The starting design is a helical minibinder of 78 residues, directed at a type IV pilin protein from Alkalimarinus sediminis. Because all the structures here are computer models, every effect on binding is a prediction, with no measurement behind it.

Target sequence: MAYPSYTSHVNKTYRADAQADLLAAAQAAERFYTANFTYSGFSLGTAATDEYVNWSPSDGSSAKKRYTLTVVTATANTYTLRAIPTGGQTGDGAIEVDADGSRRWNPANDSTAAAGQTYW

Starting design: GFERIFRKFVRNLRKVMKMKKSAAEKKKELFALKVMARPSVIAEYKRLGGKKEARKEASKYLKMITETYSRHYEILNQ

Computed backbone of the complex, before any changes:
């Protein structure tokens, strides 16, 4: 059994990595918009057509990921990107970034940070 | 043209930065300006016939608008 302060510190470190990866994915969304004149069709993953990876930490292997990165919505002028905790990060809560710069975290909900969130 | 759209965007952005409003309200205003300006660039591209050179120029101005927006958004985070 891990001590609470160790688990909390590890979770905080991986959350910071995921926040950085979400911002990098948001930069990729901006590059996509410049090329395509829309966010519609922006995607994350490992295919040649994907604009950024769909896991965090992005500099580690996908097999050891602590978050899955997903495009919740992508329209002509808006998007929401979400990092969903996985593996050892489970229970830490989802984090999100929107096109308008909103940056949310809900430590009580792994699936969405749309409600009950703290801003980061 | 494209330059006129960009100059209008920058002029309005500077006005927002000088307002006596909270950082949160200014951020909303900045985003609204970006959402208005970028489709205007795309409309100008279409008005010019959607040609390769016009698309290249439009992409340049979309990047400039986004970068200018982002820099000022981050100023409001300080």
């Amino acid at each position: 059994m891990a001590y609470p302060s160790y688990t909390s510190h590890v979770n905080k470190t991986y959350r910071a990595d995921a926040q950085a990866d979400l911002l990098a994915a948001a930069q990729a969304a901006e590059r996509f918009y410049t090329a395509n004149f829309t966010y519609s069709g922006f995607s994350l993953g490992t295919a040649a057509t994907d604009e950024y990876v769909n896991w965090s930490p992005s500099d580690g292997s996908s097999a050891k990921k602590r978050y899955t990165l997903t495009v919740v919505t992508a329209t002509a002028n808006t998007y929401t990107l979400r990092a969903i905790p996985t593996g050892g990060q489970t229970g830490d809560g989802a984090i999100e970034v929107d096109a308008d710069g909103s940056r949310r975290w809900n430590p009580a909900n792994d699936s969405t940070a749309a409600a009950g969130q703290t801003y980061w | 043209g494209f330059e006129r759209i960009f100059r209008k965007f920058v002029r309005n952005l500077r006005k927002v930065m000088k307002m006596k409003k909270s950082a949160a309200e200014k951020k909303k205003e900045l985003f609204a300006l970006k959402v208005m300006a970028r489709p205007s660039v795309i409309a100008e591209y279409k008005r010019l016939g959607g040609k390769k050179e016009a698309r290249k120029e439009a992409s340049k101005y979309l990047k400039m608008i986004t970068e200018t927006y982002s820099r000022h958004y981050e100023i409001l985070n300080q």

The binder sits with its second and third helices against the target. At one end of the site, binder I42, Y45, A58 and L62 surround the target's loop residue F37, while binder R55 and S59 hydrogen bond to the backbone of target A35 and T34. In the middle, binder R38 forms a salt bridge with target E30, lies against target Y33 and hydrogen bonds to target Y39. At the other end, binder F31 covers target A99 and D100, binder Y73 hydrogen bonds to the backbone of target D100 and G101, and binder E74 pairs with target R103.

All substitutions are in the binder. Each variant is made from, and compared with, the current lead, which at first is the starting design.

With P39F+L62A+Y69K, computed binding goes down sharply, and the model cannot place the binder reliably. Binder P39 and Y69 have only glancing contacts in the lead, whereas L62 rests against target Y33 and F37. Alanine is too short to fill that space, which may matter, although the three changes cannot be separated.

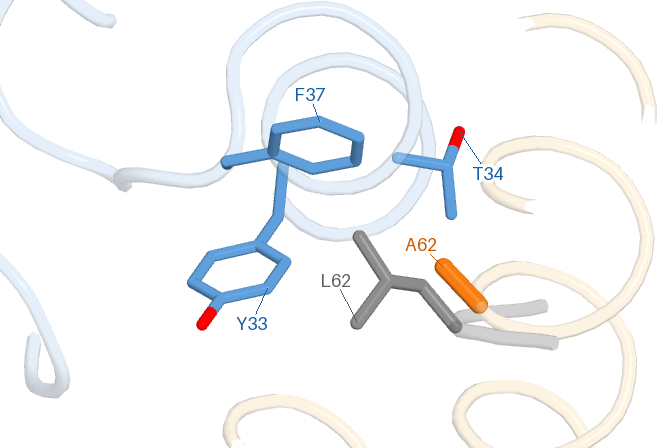
L62A beside target Y33, T34 and F37, with the old side chain in gray, the new one in orange and target residues in blue. The close-ups each come from a single predicted structure, whose polar contacts are dashed; the description keeps to bonds found in a majority of the models.

Y45W+R55Q+Y73H is a much poorer predicted binder, with no dependable docking. Both ends of the interface change at once: binder Y45 and R55 flank target F37, and Y73 bonds to the backbone of target D100 and G101. Tryptophan needs more room than tyrosine, and the shorter glutamine and histidine may fall short of the backbone partners.

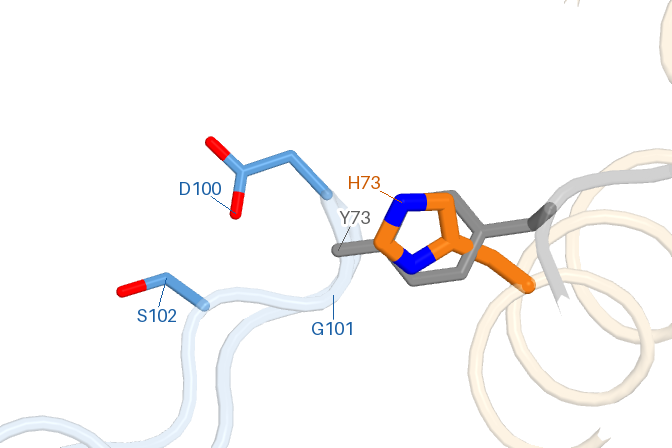
Y73H near target D100, G101 and S102, with the variant overlaid on the lead's pose.

I75K makes computed binding go down. Neither isoleucine nor lysine at this third-helix position keeps steady contact with the target. Nearby, binder Y73 trades its backbone hydrogen bond to target D100 for one to S102, while binder F31 and Y69 gain contact with target T78 and D100, respectively. These shifts do not clearly explain the loss.

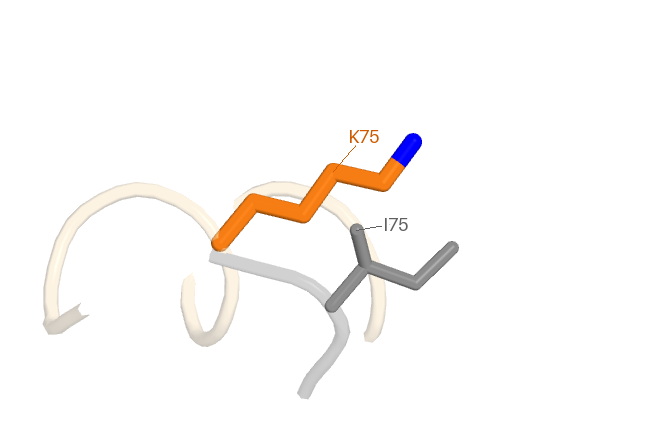
I75K, with no target residue close enough to draw.

For K34G+L62V+E74R, computed binding goes down a long way and the binder's placement becomes uncertain. Glycine can weaken the second helix where binder K34 only brushes the target. Valine has less reach than leucine toward target Y33 and F37, and arginine puts a like charge where binder E74 pairs with target R103. Any of these could contribute.

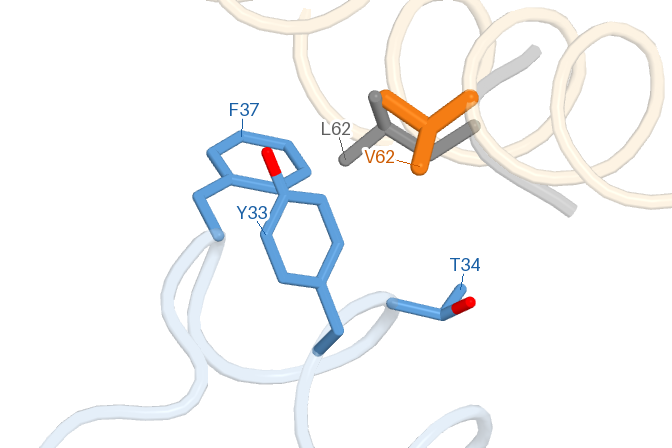
L62V with target Y33, T34 and F37.

S70F is a better predicted binder and becomes the current lead. The serine has no lasting contact, but the phenylalanine reaches far enough from the third helix to graze target E30, A99, D100 and G101. Elsewhere, binder F31 gains target T78, binder I42 gains target Y33, and binder K34 bonds to the backbone of target A99. Backbone bonds from binder S59 to target T34 and from binder Y73 to target D100 disappear. The ring plausibly fills a gap and helps the neighboring residues settle.

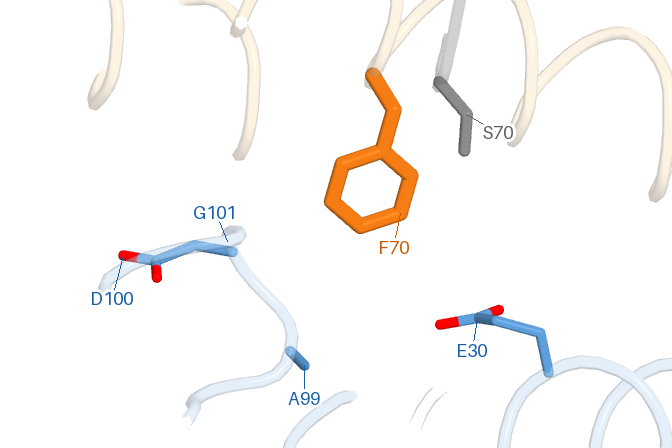
S70F among target E30, A99, D100 and G101.

Under K46Y+T66R+H72F, computed binding goes down steeply. Binder Y46 makes a faint contact with target F37 that the lysine lacks, R66 lies against target E30 much as the threonine does, and position 72 stays off the target. Binder R38 and F70 even add some packing, so the contacts give no clear reason for the drop.

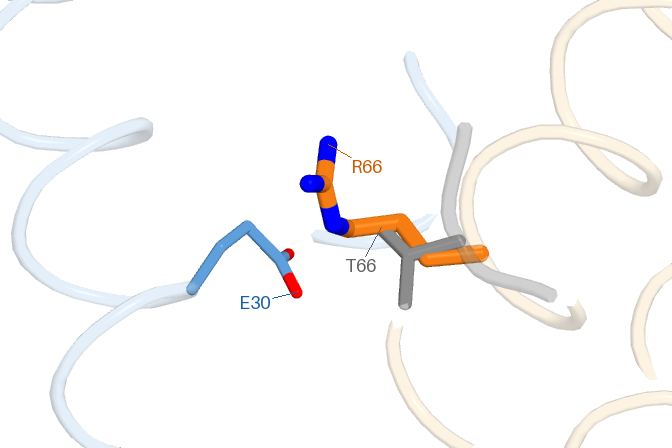
T66R next to target E30.

With P39Q+K46Y+T66R, computed binding goes up, and all three substitutions pass into the current lead. Binder P39 only skims target Y33 and N77, while the glutamine hydrogen bonds to N77. Binder Y46 now sits firmly against target F37, R66 adds a salt bridge to target E30, and F70 settles onto target D100 and G101. Binder K34 loses its bond to target A99, I42 its contact with target Y33, and E74 its pairing with target R103.

K46Y and T66R also occur in the previous variant, so their effect appears to depend on what accompanies them. Removing a proline may let the second helix seat more favorably, but H72F is also absent here, and P39Q cannot take sole credit.

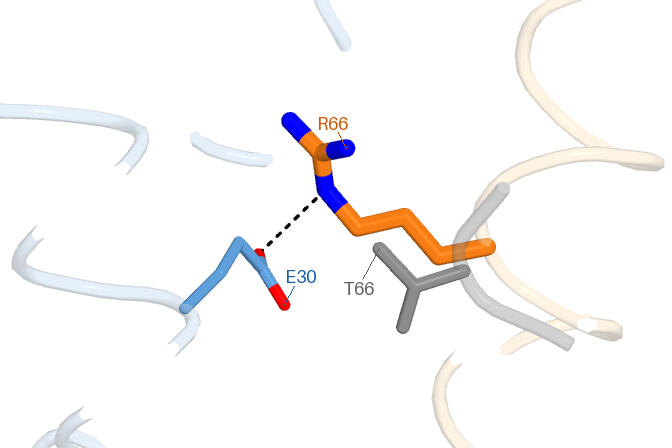
T66R and target E30 in this variant.

V35I+R38L+I42M gives a far poorer predicted binder that finds no well-defined position. The substitutions run along the second helix, where binder V35 meets target N77 and I42 meets target F37. R38L is the most drastic chemically, since leucine can supply neither the salt bridge to target E30 nor the hydrogen bond to target Y39.

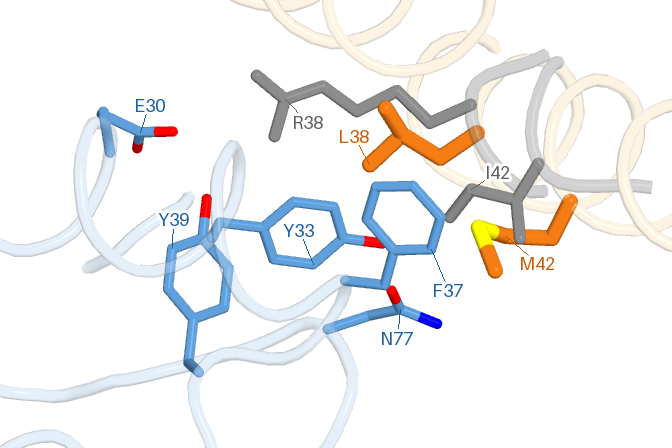
R38L and I42M with target E30, Y33, F37, Y39 and N77.

F31L by itself makes computed binding go down sharply. The phenylalanine spans target T78, A99 and D100, whereas leucine keeps only D100. The effect spreads: binder Q39 loses its hydrogen bond to target N77, and binder F70 loosens from target D100. Hydrophobicity alone seems insufficient here, and the broad, flat ring is probably what lets one residue cover both target loops.

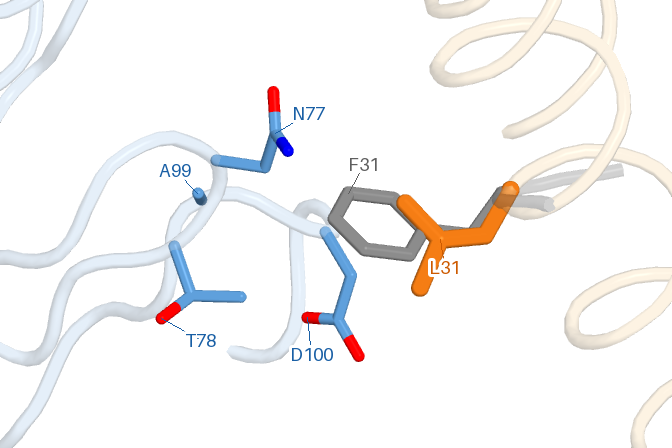
F31L against target N77, T78, A99 and D100.

Computed binding goes down heavily for R38M+Y45R+Y69W, leaving no trustworthy arrangement of the complex. Methionine keeps much of the length of binder R38 but lacks its charge for target E30. Y45R removes a ring from beside target F37, and Y69W drops the hydroxyl of a tyrosine that by now bonds to the backbone of target D100.

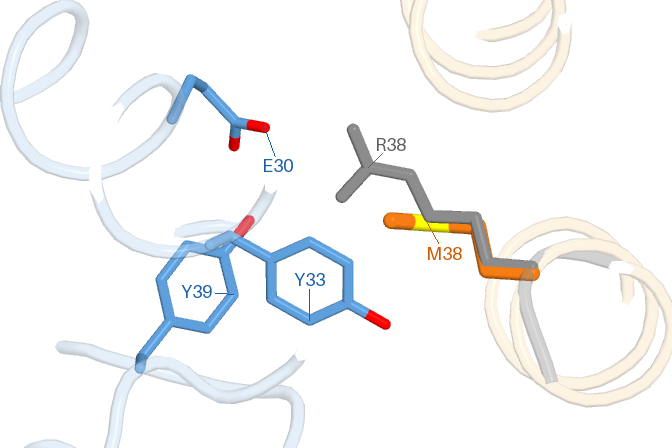
R38M near target E30, Y33 and Y39, with the variant superposed on the lead's pose.

K34Y+R55Y+E74K is a better predicted binder and takes over as the current lead. Binder Y55 stays against target F37, and its backbone hydrogen bond goes to target T34 where the arginine's goes to A35. Binder Y34 lightly touches target E30, and K74 gives up the glutamate's marginal contact with target R103. Binder Q39 and I42 both gain contact with target Y33, while L62 loses it. Tyrosine at 55 seems well suited to offering a ring and a hydrogen bond together, though the gain belongs to the set.

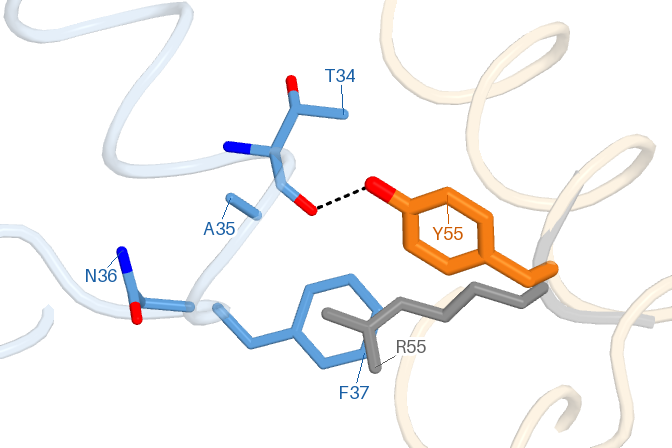
R55Y alongside target T34, A35, N36 and F37.

V35N leaves computed binding essentially unchanged, and the lead keeps its valine. Asparagine rests against target N77 as valine does, and binder R38 adds packing with target Y39 and a bond to the backbone of N77, with no net benefit. This spot appears to accept a small side chain, whether polar or nonpolar.

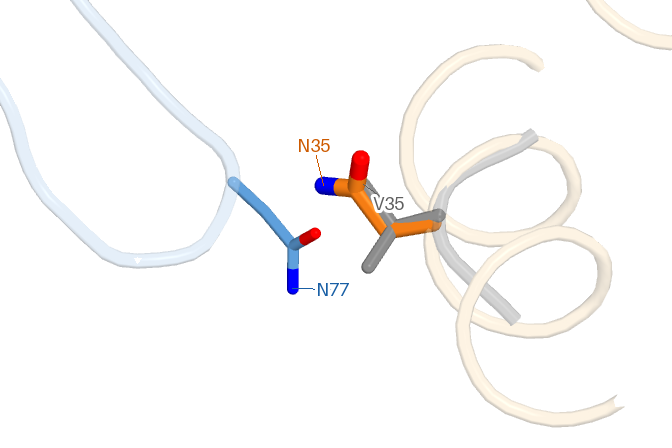
V35N beside target N77.

F31R+R38S+Y73E makes a much poorer predicted binder, and its docking is unresolved. The ring over target T78, A99 and D100 becomes a flexible, charged chain, and serine cannot reach across to target E30. Glutamate replaces the tyrosine lying on target G101 and bonding to the backbone of S102, which may also bring it unfavorably near the acidic D100.

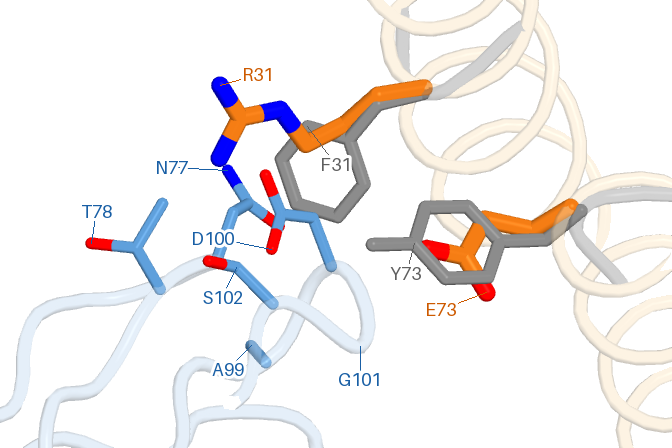
F31R and Y73E with target N77, T78, A99, D100, G101 and S102, the variant overlaid on the lead's pose.

With F31I+R38E+Y73H at the same positions, computed binding again goes down greatly, without a reliable placement. Isoleucine, like leucine, lacks the breadth of binder F31, and histidine is shorter than binder Y73. R38E reverses the charge facing target E30, so repulsion would be expected in place of the salt bridge.

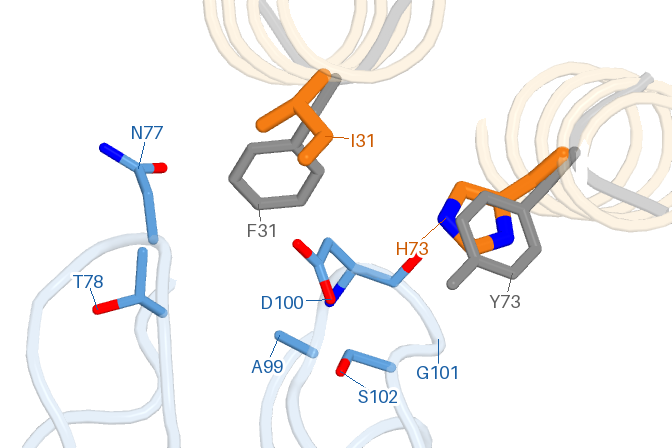
F31I and Y73H with target N77, T78, A99, D100, G101 and S102, the variant superposed on the lead's pose.

K63E+R66T+F70R is a far poorer predicted binder, for which the model settles on no clear binding mode. Binder K63 has no steady contact, R66 lies against target E30, and F70 covers target D100 and G101. R66T restores a residue that earlier leads tolerate, which points suspicion toward the lost ring or the added negative charge near an acidic site.

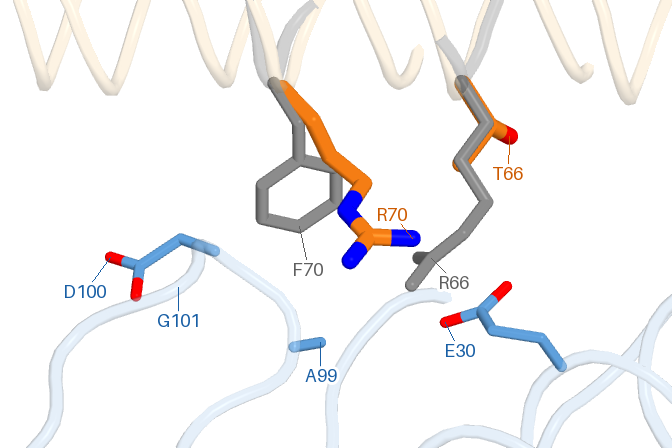
F70R and R66T near target E30, A99, D100 and G101, with the variant overlaid on the lead's pose.

For F31P+I42L+Y73I, computed binding goes down by a wide margin and the pose is indeterminate. Proline removes the ring of binder F31 and may distort the second helix. Isoleucine at 73 has no side-chain group to bond with target S102. Any effect of the milder I42L, next to target Y33 and F37, is hidden among these changes.

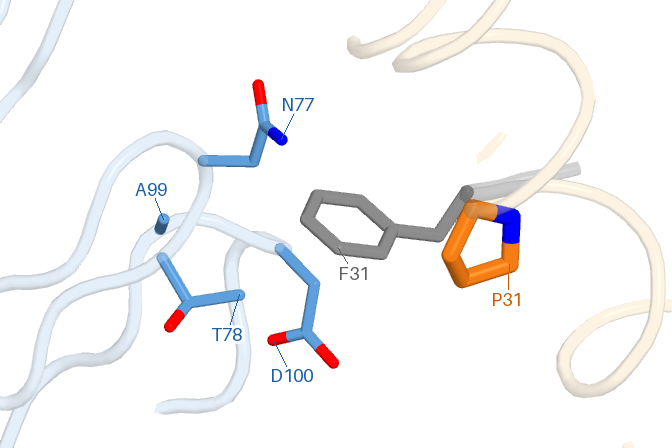
F31P by target N77, T78, A99 and D100, with the variant superposed on the lead's pose.

R38D+L62P+F70Y sends computed binding far down, with no credible fit to the target. Aspartate sets a short acidic side chain opposite target E30, and proline interrupts the third helix where binder L62 meets target F37. Little can therefore be learned about adding a hydroxyl to the ring over target D100 and G101.

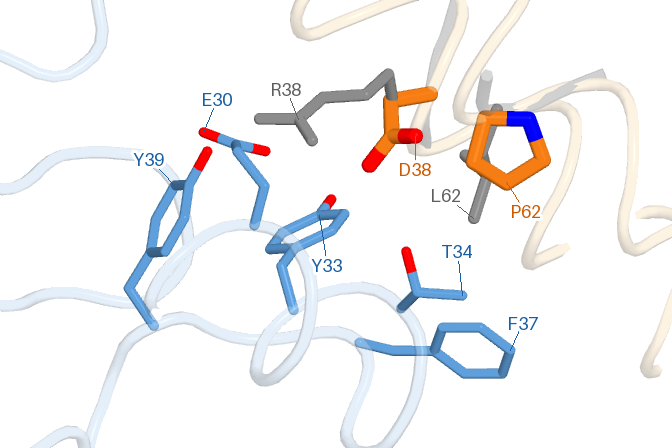
R38D and L62P with target E30, Y33, T34, F37 and Y39, the variant overlaid on the lead's pose.

R38I+Y69M+F70L is a much poorer predicted binder and cannot be positioned with any certainty. Isoleucine cannot reproduce the polar contacts of binder R38 with target E30 and Y39. The other two substitutions remove the adjacent rings on target D100 and G101, along with the tyrosine's backbone bond. Generic nonpolar side chains appear to be inadequate replacements for this group.

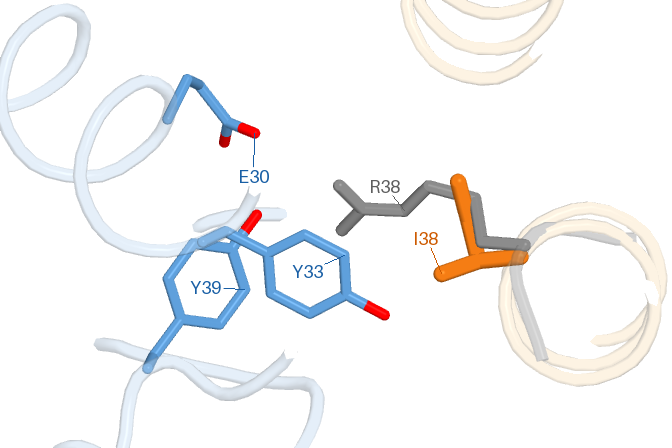
R38I near target E30, Y33 and Y39, with the variant superposed on the lead's pose.

With Y45F+Y69R+Y73N, computed binding goes down, and the lead stands. Binder F45 keeps the contact with target F37. R69 leaves target D100 for a salt bridge to E30 and a backbone bond to A99, and binder Y34 also engages target E30. However, N73 has no steady contact, binder Q39 loses its bonds to target Y33 and N77, and binder Y46 comes away from target F37. The new contacts around E30 apparently fail to offset the losses on either side.

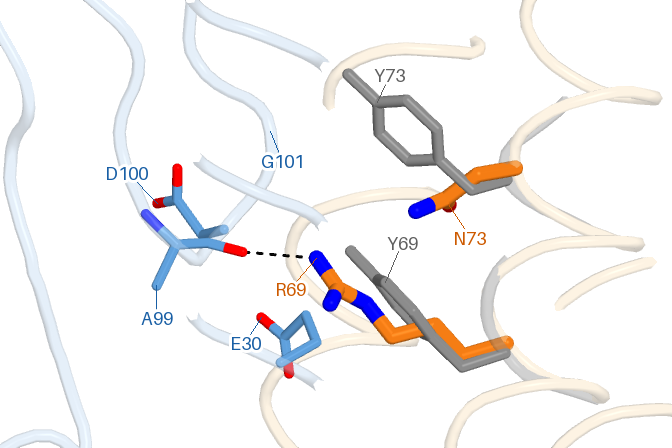
Y69R and Y73N with target E30, A99, D100 and G101, the old binder overlaid on the new pose.

The best design overall carries K34Y+P39Q+K46Y+R55Y+T66R+S70F+E74K. It is a far better predicted binder than the starting design, and its interface is modeled with confidence.

Final design: GFERIFRKFVRNLRKVMKMKKSAAEKKKELFALYVMARQSVIAEYYRLGGKKEAYKEASKYLKMIRETYFRHYKILNQ

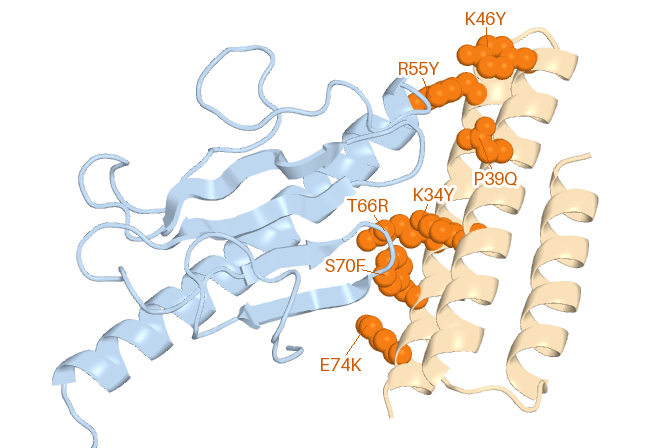
The whole final complex, with the target in pale blue, the binder in pale orange and side chains that differ from the start as orange spheres.

The predictions favor a binder that holds both ends of this site and bridges its middle. Around target F37, they favor a nonpolar and aromatic enclosure made of binder I42, Y45, Y46, Y55 and L62, with Y55 also bonding to the backbone of target T34. In the middle, they favor the long, positively charged binder R38 for target E30, Y33 and Y39, supported by R66 against E30 and by the amide of binder Q39 bonding to target Y33 and N77. Binder position 35 accepts valine or asparagine.

Over target T78 and the stretch from A99 to S102, the predictions favor flat rings: phenylalanine at binder 31 and 70, and tyrosine at 69 and 73, where backbone hydrogen bonds are available. The evidence is most direct for F31 and F70, each tested by a single substitution. The other preferences rest on modeled contacts and combined changes.

The models argue against trading those rings for aliphatic or charged side chains, removing or reversing the charge at binder 38, shortening binder L62, and putting proline or glycine into the contacting helices. Positions away from the target also call for care, since I75K lowers computed binding without any steady contact of its own.